Q: The target is Drosophila RPAC2, a subunit of RNA polymerases I and III: MGALAELAGDEKNGEGSRTFVFTNEGHTLGNALKTIIARYPEVDFCGYTIPHPTEQKLHFRIQSRRDRAIDILKRGLEDLEGLCDHTIVTFEKEMAEFNAMKVEN

The starting binder is an antibody Fv: VH: EVQLVQSGAEVKKPGESLKISCKGSGYNLTYDYIGWVRQMPGKGLEWMGIIFPLDSRIRYSPSFQGQVTISADKSITTAYLQWSSLKASDTAMYYCARLNVYDDVNGFSLWGQGTLVTVSS VL: DIVMTQTPLSSPVTLGQPASISCRSSQSRYYFFFPYPLSWLQQRPGQPPRLLIYEVSNRYSGVPDRFSGSGAGTDFTLKISRVEAEDVGVYYCMQDSPHSATFGGGTKVEIK

A model of the two together, with the target as the first chain:
């Protein structure tokens, strides 16, 4: 069970800027999600840190003047899931084509 | 040709269960998202939910969460929409539709012919 | 929580004249790894919907060139340059993702 939380104190800065804390996540999610979200036109800043590596927590920051940070995060996670689905399907289809071309006996 | 073929029309009474199907003909729907769409008589289209049959991941529209069950059977390349207890308000046309994962066409590019469900006392 | 608002609800048109249908989304949706997910569907009387336009402006296979899509951000338009009798039906805009879809309320195109 993963958990997602917002850092305390961010609520005073409007809805466009938030730091999210993911439990049991690290550089894999952080880097992938940053790469996706940083490309969105409405995003002014996106980055992540792992402040205490032994605690297995990822701090993920989004800043936007136009849209709510939580909506941007949700879209980024949907986008990442779609990328993974596309990658898996591509791999399985290419493997099936490779196996069909292989000479047996 | 490539088609989504749905099960036939149903006439049911309130309280009865029902499971309708959507099968890929000429292709394997396992690798696409399959969505279910309701159209009540004389009304527009309503998204009910979507399944990725490859790993059975499901997302429901908030309006339909808990009201229906979406599932798939990869071994026979078929997706399902199911009610445990039908209501008269479930009377509608139900479509399945494909959203490609691999090809570059976004949007529901292939639609089933529809399954008319009539629930009357 | 996206709402798609279509106008007009009904578009009676003289044969051979243009028709224009607008769609407004409550949120801008841009996906990095997938094309922009705004589509137009046509539903002829008694038939299932069919895809006309995907990714805002791309005509799907077999769709006549009198259909065109345009727009950006939250505002999108479907145009029919010269309405023909076969174009009678209801047109829906749609936004989708791997996990969800939202339809506009529909615009009925009819011959007056």
């Amino acid at each position: 069970m993963g958990a997602l939380a917002e850092l305390a104190g961010d609520e005073k800065n409007g809805e466009g800027s938030r730091t999210f804390v993911f439990t049991n996540e690290g550089h894999t999610l952080g880097n992938a999600l940053k790469t996706i979200i940083a490309r969105y036109p409405e995003v002014d800043f996106c980055g992540y840190t792992i402040p205490h590596p032994t605690e297995q927590k990822l701090h993920f920051r989004i800043q936007s003047r136009r849209d709510r940070a939580i909506d941007i995060l949700k879209r980024g996670l949907e986008d990442l899931e779609g990328l993974c689905d596309h990658t898996i399907v591509t791999f399985e289809k290419e493997m099936a084509e490779f196996n069909a071309m292989k000479v047996e006996n | 040709e490539v088609q989504l073929v749905q099960s036939g029309a149903e006439v049911k009474k309130p309280g009865e269960s029902l499971k309708i199907s959507c099968k890929g003909s000429g292709y394997n729907l396992t690798y696409d998202y399959i969505g279910w769409v309701r159209q009540m008589p004389g009304k527009g289209l309503e998204w009910m939910g979507i399944i990725f049959p490859l790993d059975s991941r499901i997302r429901y529209s908030p309006s339909f969460q808990g009201q229906v069950t979406i599932s798939a059977d990869k071994s026979i390349t078929t997706a399902y929409l199911q009610w445990s207890s039908l209501k008269a308000s479930d009377t509608a046309m139900y479509y399945c539709a494909r959203l490609n994962v691999y090809d570059d066409v976004n949007g529901f590019s292939l639609w089933g012919q529809g399954t008319l469900v009539t629930v009357s006392s | 929580d996206i709402v798609m608002t279509q106008t007009p609800l009904s578009s009676p048109v003289t044969l051979g004249q243009p028709a224009s249908i607008s769609c407004r989304s409550s949120q801008s949706r841009y996906y990095f790894f997938f094309p922009y997910p705004l589509s137009w569907l046509q539903q002829r009387p008694g038939q299932p919907p069919r895809l006309l336009i995907y990714e805002v402006s791309n005509r799907y296979s077999g769709v006549p060139d009198r259909f065109s899509g345009s727009g950006a951000g939250t505002d999108f338009t479907l145009k029919i340059s010269r309405v023909e009798a076969e174009d009678v039906g209801v047109y829906y805009c749609m936004q989708d993702s791997p996990h969800s879809a939202t339809f506009g309320g529909g615009t009925k195109v009819e011959i007056k």

Where does it sit?

A: Along the target helix from R75 to K93, which mixes acidic and nonpolar side chains, and on a neighboring patch of I36, R39, Y40 and P41. All structures and binding outcomes here are computed, with no experiment behind them. Binder residues carry H: (heavy) or L: (light), target residues have no prefix, and numbering is sequential along each chain.

Q: What about V to P at position H:101, Y to A at H:102 and F to Y at L:33?

A: H:V101 touches D85, H86 and V89; H:Y102 touches V89, T90 and K93; L:F33 touches I36, D79 and L83. The variant is predicted to bind better and becomes the baseline. H:P101 gains a backbone hydrogen bond to H86, which may help, while H:A102 gives up K93 and L:Y33 gives up I36. No single edit can be credited.

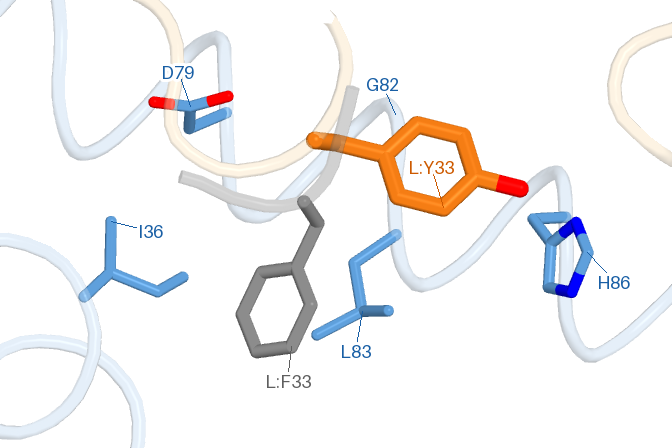
F to Y at L:33 near I36, D79 and L83, with the old side chain gray, the new orange and target residues blue. Throughout, dashed lines are the polar contacts of just the one model drawn; only those that persist from model to model count as bonds in the text.

Q: And L to Y at position H:54 with Y to F at L:60?

A: H:L54 grazes I88, and L:Y60 has no stable contact. The pair is predicted to be deleterious, so it is dropped. H:Y54 rests against I88, but L:Y31 and L:F32 lose hydrogen bonds to E78 and D79, possibly outweighing that gain.

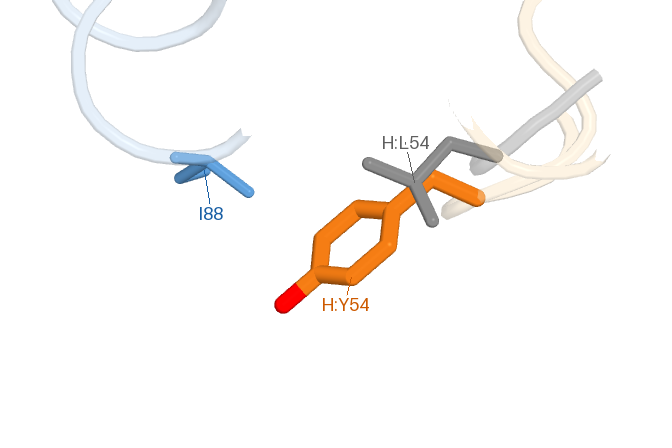
L to Y at H:54 beside I88.

Q: What of F to E at position L:32 and H to Y at L:99?

A: L:F32 lies against R39 with a backbone hydrogen bond to D79; L:H99 touches E78 and hydrogen-bonds E81. This is expected to be a far weaker binder, and no reliable pose emerges. A carboxylate near D79 may be repelled.

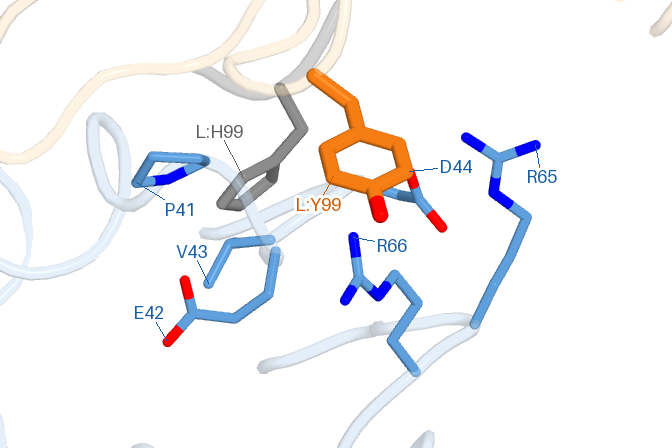
H to Y at L:99, overlaid near P41, E42 and R65.

Q: How about P to V at position H:101 and A to E at H:102?

A: H:P101 contacts D85, H86 and V89, and H:A102 contacts V89 and T90. The edits are predicted to destabilize the complex. H:E102 gains a salt bridge to K93 and a hydrogen bond to T90, but H:V101 lacks the backbone bond to H86, which perhaps matters more.

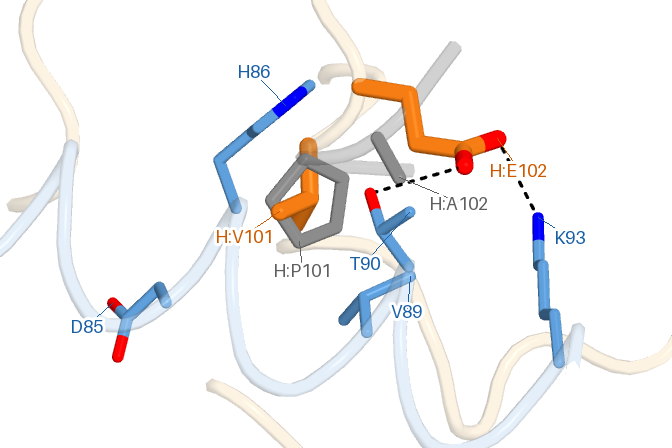
P to V at H:101 and A to E at H:102 near H86, T90 and K93.

Q: And L to Y at position H:54 with N to D at H:100?

A: The old residues only brush I88 and V89, respectively. Predicted to be slightly beneficial, this becomes the baseline. H:Y54 meets I88 and hydrogen-bonds E92, while H:D100 forms a salt bridge with K93. Either may help, though the same tyrosine fares worse alongside L:F60.

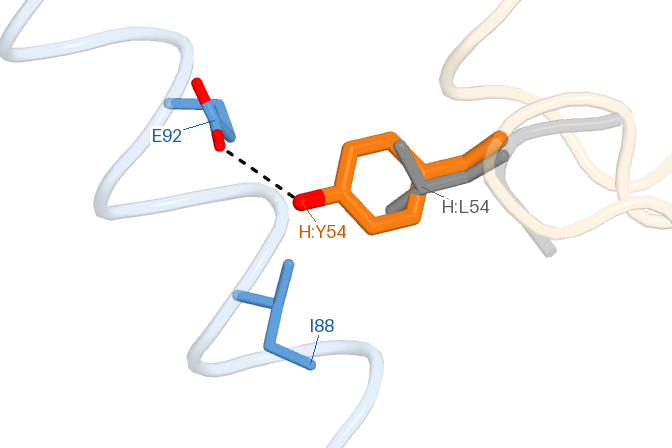
L to Y at H:54 beside I88 and E92.

Q: What about Y to L at position H:54 and F to I at L:32?

A: H:Y54 engages I88 and E92; L:F32 engages I36, R39 and D79. The variant is predicted to bind worse. L:I32 keeps those partners and adds Y40, but H:L54 loses the E92 hydrogen bond, a plausible cost.

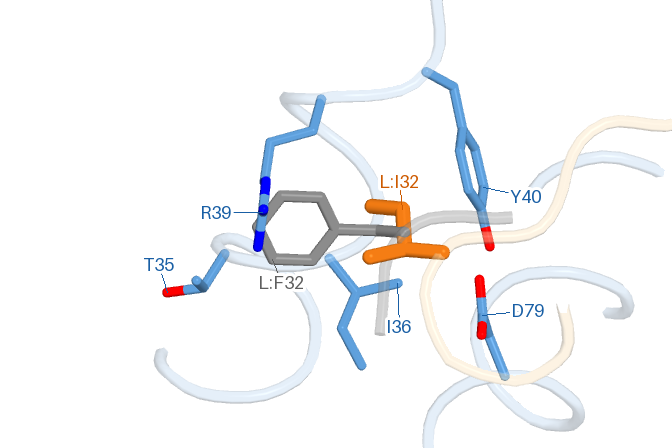
F to I at L:32 near I36, R39 and Y40.

Q: And A to N at position H:102 with F to I at L:32?

A: H:A102 sits against V89 and T90, and L:F32 against I36 and R39. The combination is predicted to be very harmful and has no dependable pose. Both variants with L:I32 suffer, suggesting that the ring matters, though neither isolates it.

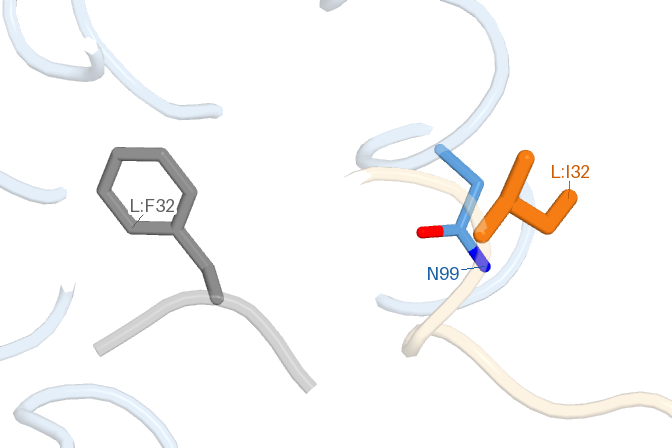
F to I at L:32, overlaid near target N99.

Q: What of Q to R at position L:27 and Y to F at L:31?

A: L:Q27 has no lasting contact, while L:Y31 leans on R75 and D79. A much weaker binder is expected. Its placement is too uncertain to show whether the added charge or the missing hydroxyl is responsible.

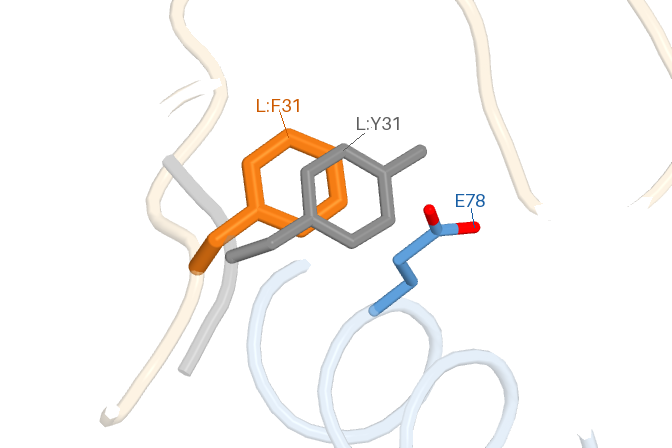
Y to F at L:31, overlaid near E78.

Q: How about L to R at position H:99 and D to P at H:104?

A: Neither holds a target contact. The variant is predicted to bind slightly better and is the new baseline. The new residues also stay clear, while L:H99 trades E78 contact for a hydrogen bond to D85. An effect on loop shape is possible.

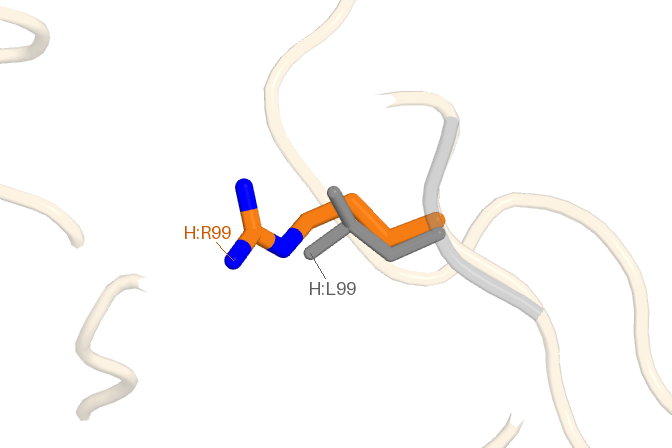
L to R at H:99, with no target residue nearby.

Q: And Y to N at position L:31 with Y to H at L:33?

A: L:Y31 contacts R75, E78 and D79; L:Y33 contacts D79, L83 and H86. This is predicted to be deleterious, with some doubt. The pose shifts, L:N31 disengages, and L:H33 moves to Y40 and R75 while still bonding to D79. The larger rings may hold this loop in place.

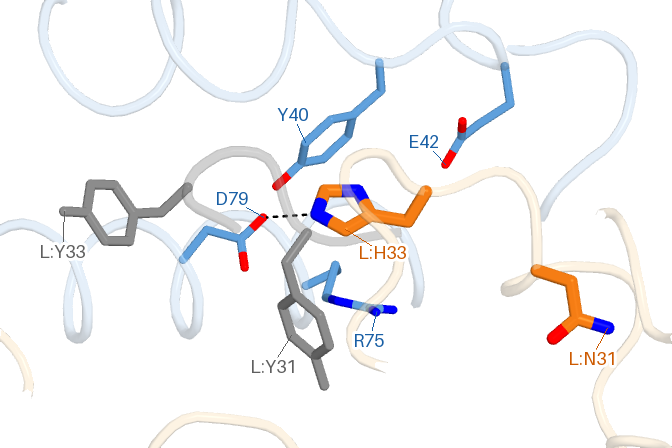
Y to N at L:31 and Y to H at L:33, overlaid near Y40, R75 and D79.

Q: What about F to L at position H:52 and S to Y at L:97?

A: H:F52 covers D85 and V89, and L:S97 hydrogen-bonds E78. The edits are predicted to destabilize the complex greatly, leaving no trustworthy pose. Leucine may cover less of the helix, or tyrosine may crowd the serine's space.

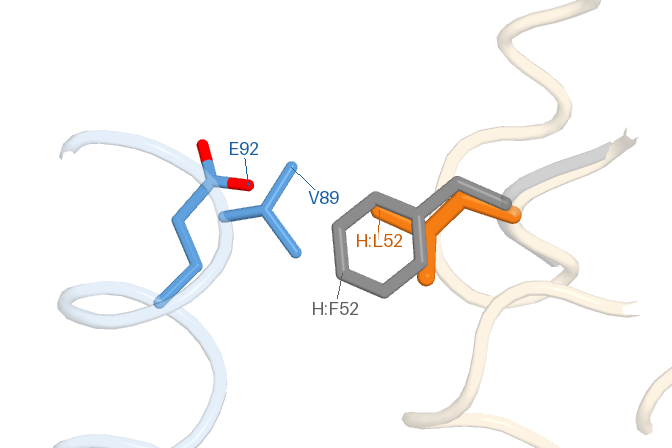
F to L at H:52, overlaid near V89 and E92.

Q: And A to Y at position H:102 with Y to F at L:33?

A: H:A102 touches V89 and T90; L:Y33 touches L83 and hydrogen-bonds D79 and H86. Restoring these starting residues is predicted to be very harmful. H:Y102 meets T90 and K93, while L:F33 moves to T35 and R39. Losing the hydroxyl may release it from H86, though bulk at H:102 could contribute.

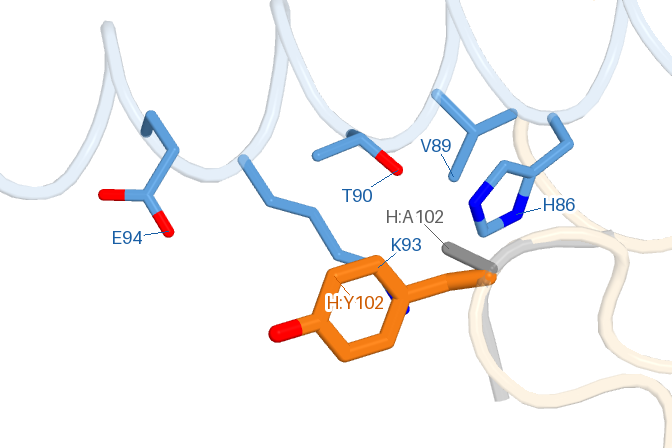
A to Y at H:102 near V89, T90 and K93.

Q: What of N to K at position H:106 and S to D at H:109?

A: Neither consistently reaches the target. The pair is predicted to stabilize the complex and joins the baseline. Both new residues remain off the interface, and H:A102 loses V89, so the contacts do not explain the gain.

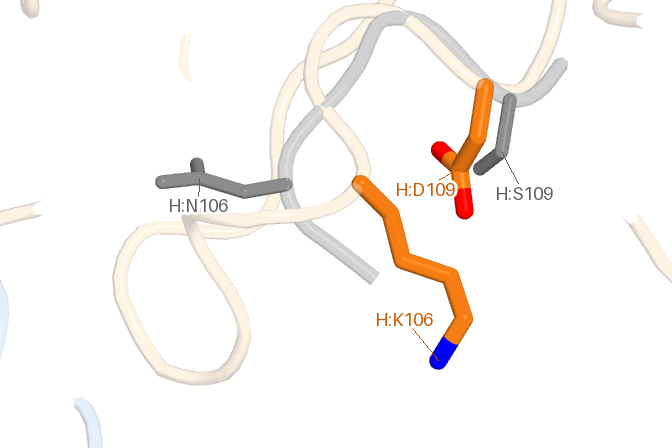
N to K at H:106 and S to D at H:109, with no target residue nearby.

Q: How about G to A at position H:107 and P to G at L:35?

A: Both lack stable target contacts. The edits are predicted to be neutral and are not kept. The replacements make none either, which may be why, although H:Y31 picks up K93.

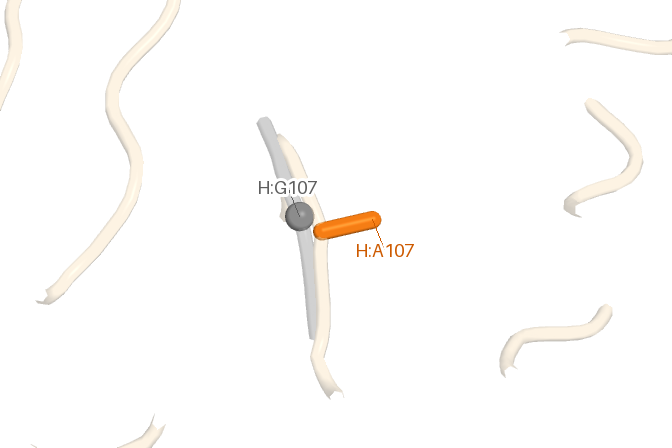
G to A at H:107, with no target residue nearby.

Q: And N to S at position H:28, R to L at L:29 and P to G at L:35?

A: Only L:R29 touches the target, at the similarly charged R75. The set is predicted to be harmless but no better, so the baseline stands. L:L29 just grazes R75, and L:S28 gains hydrogen bonds to R66 and D67. Reduced repulsion may be offset by lost packing.

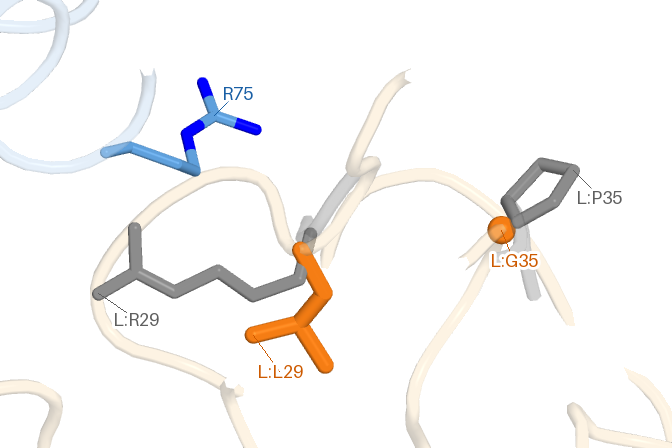
R to L at L:29 and P to G at L:35, shown with R75.

Q: What about Y to R at position L:31 and P to K at L:98?

A: L:Y31 rests on R75 and D79, and L:P98 on E78. The variant is predicted to bind worse. L:R31 forms salt bridges with E78 and D79, and L:K98 with E81 and D85. However, L:R31 sits near positive R75, and L:Y30 and L:Y33 lose backbone hydrogen bonds. Exposed salt bridges may repay too little of that cost.

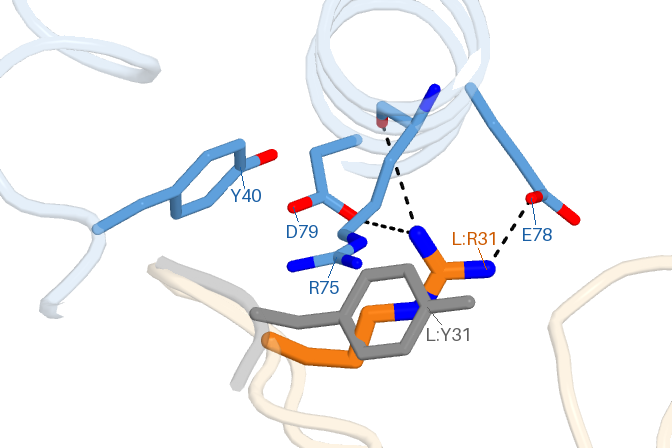
Y to R at L:31 near R75, E78 and D79.

Q: And Y to K at position H:33, Y to W at L:30 and P to W at L:98?

A: H:Y33 hydrogen-bonds D85, L:Y30 spans R39 to P41 and bonds to R75, and L:P98 touches E78. The set is predicted to be neutral and is not kept. H:K33 pairs with D85, L:W30 keeps the same partners, and L:W98 spreads from E78 to H86. L:Y33 loses its backbone bond to D79, perhaps cancelling the gains.

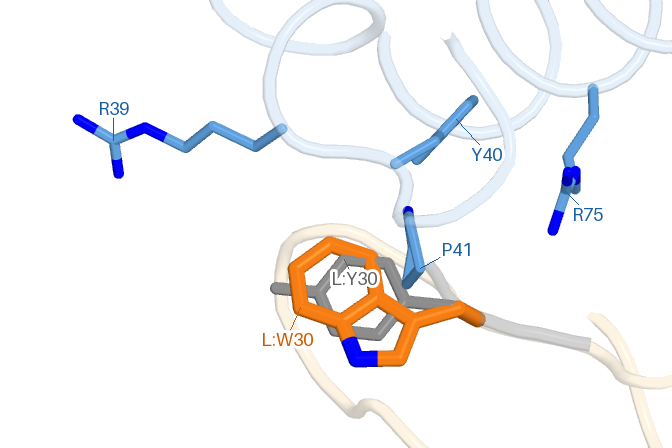
Y to W at L:30 near R39, Y40, P41 and R75.

Q: Which design is best overall?

A: The baseline carrying H:Y54, H:R99, H:D100, H:P101, H:A102, H:P104, H:K106, H:D109 and L:Y33: VH: EVQLVQSGAEVKKPGESLKISCKGSGYNLTYDYIGWVRQMPGKGLEWMGIIFPYDSRIRYSPSFQGQVTISADKSITTAYLQWSSLKASDTAMYYCARRDPADPVKGFDLWGQGTLVTVSS VL: DIVMTQTPLSSPVTLGQPASISCRSSQSRYYFYFPYPLSWLQQRPGQPPRLLIYEVSNRYSGVPDRFSGSGAGTDFTLKISRVEAEDVGVYYCMQDSPHSATFGGGTKVEIK

It is predicted to bind far better than the start, with moderate confidence in its interface.

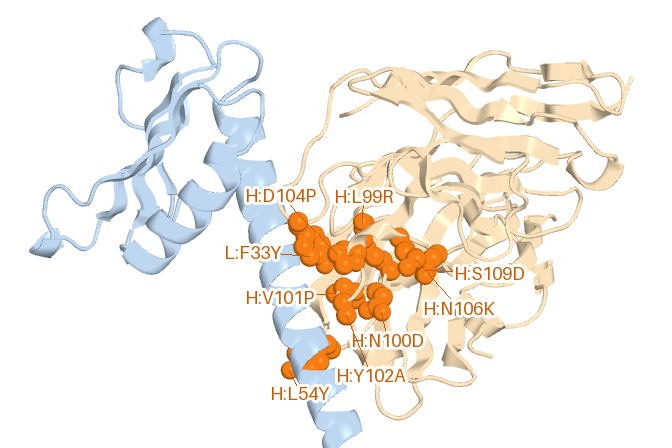
The final complex, with the target pale blue, the binder pale orange and changed side chains as orange spheres.

Q: What does this target want from a binder?

A: The predictions favor aromatics from L:30 to L:33, covering the I36 to P41 patch and the helix while preserving backbone hydrogen bonds to D79. Farther along, they favor rings at H:52 and H:54 over V89 and I88, proline at H:101 and a small residue at H:102. Charges match along the helix: H:R57 and H:R59 meet E81, H:R57 also meets D85, and H:D100 meets K93. Heavy-chain loop positions outside the interface also appear to matter.

Because the edits come in groups, these preferences are inferences. The predictions disfavor variants that replace L:Y31, L:F32 or L:Y33, enlarge H:A102, or gain salt bridges at the expense of backbone hydrogen bonds.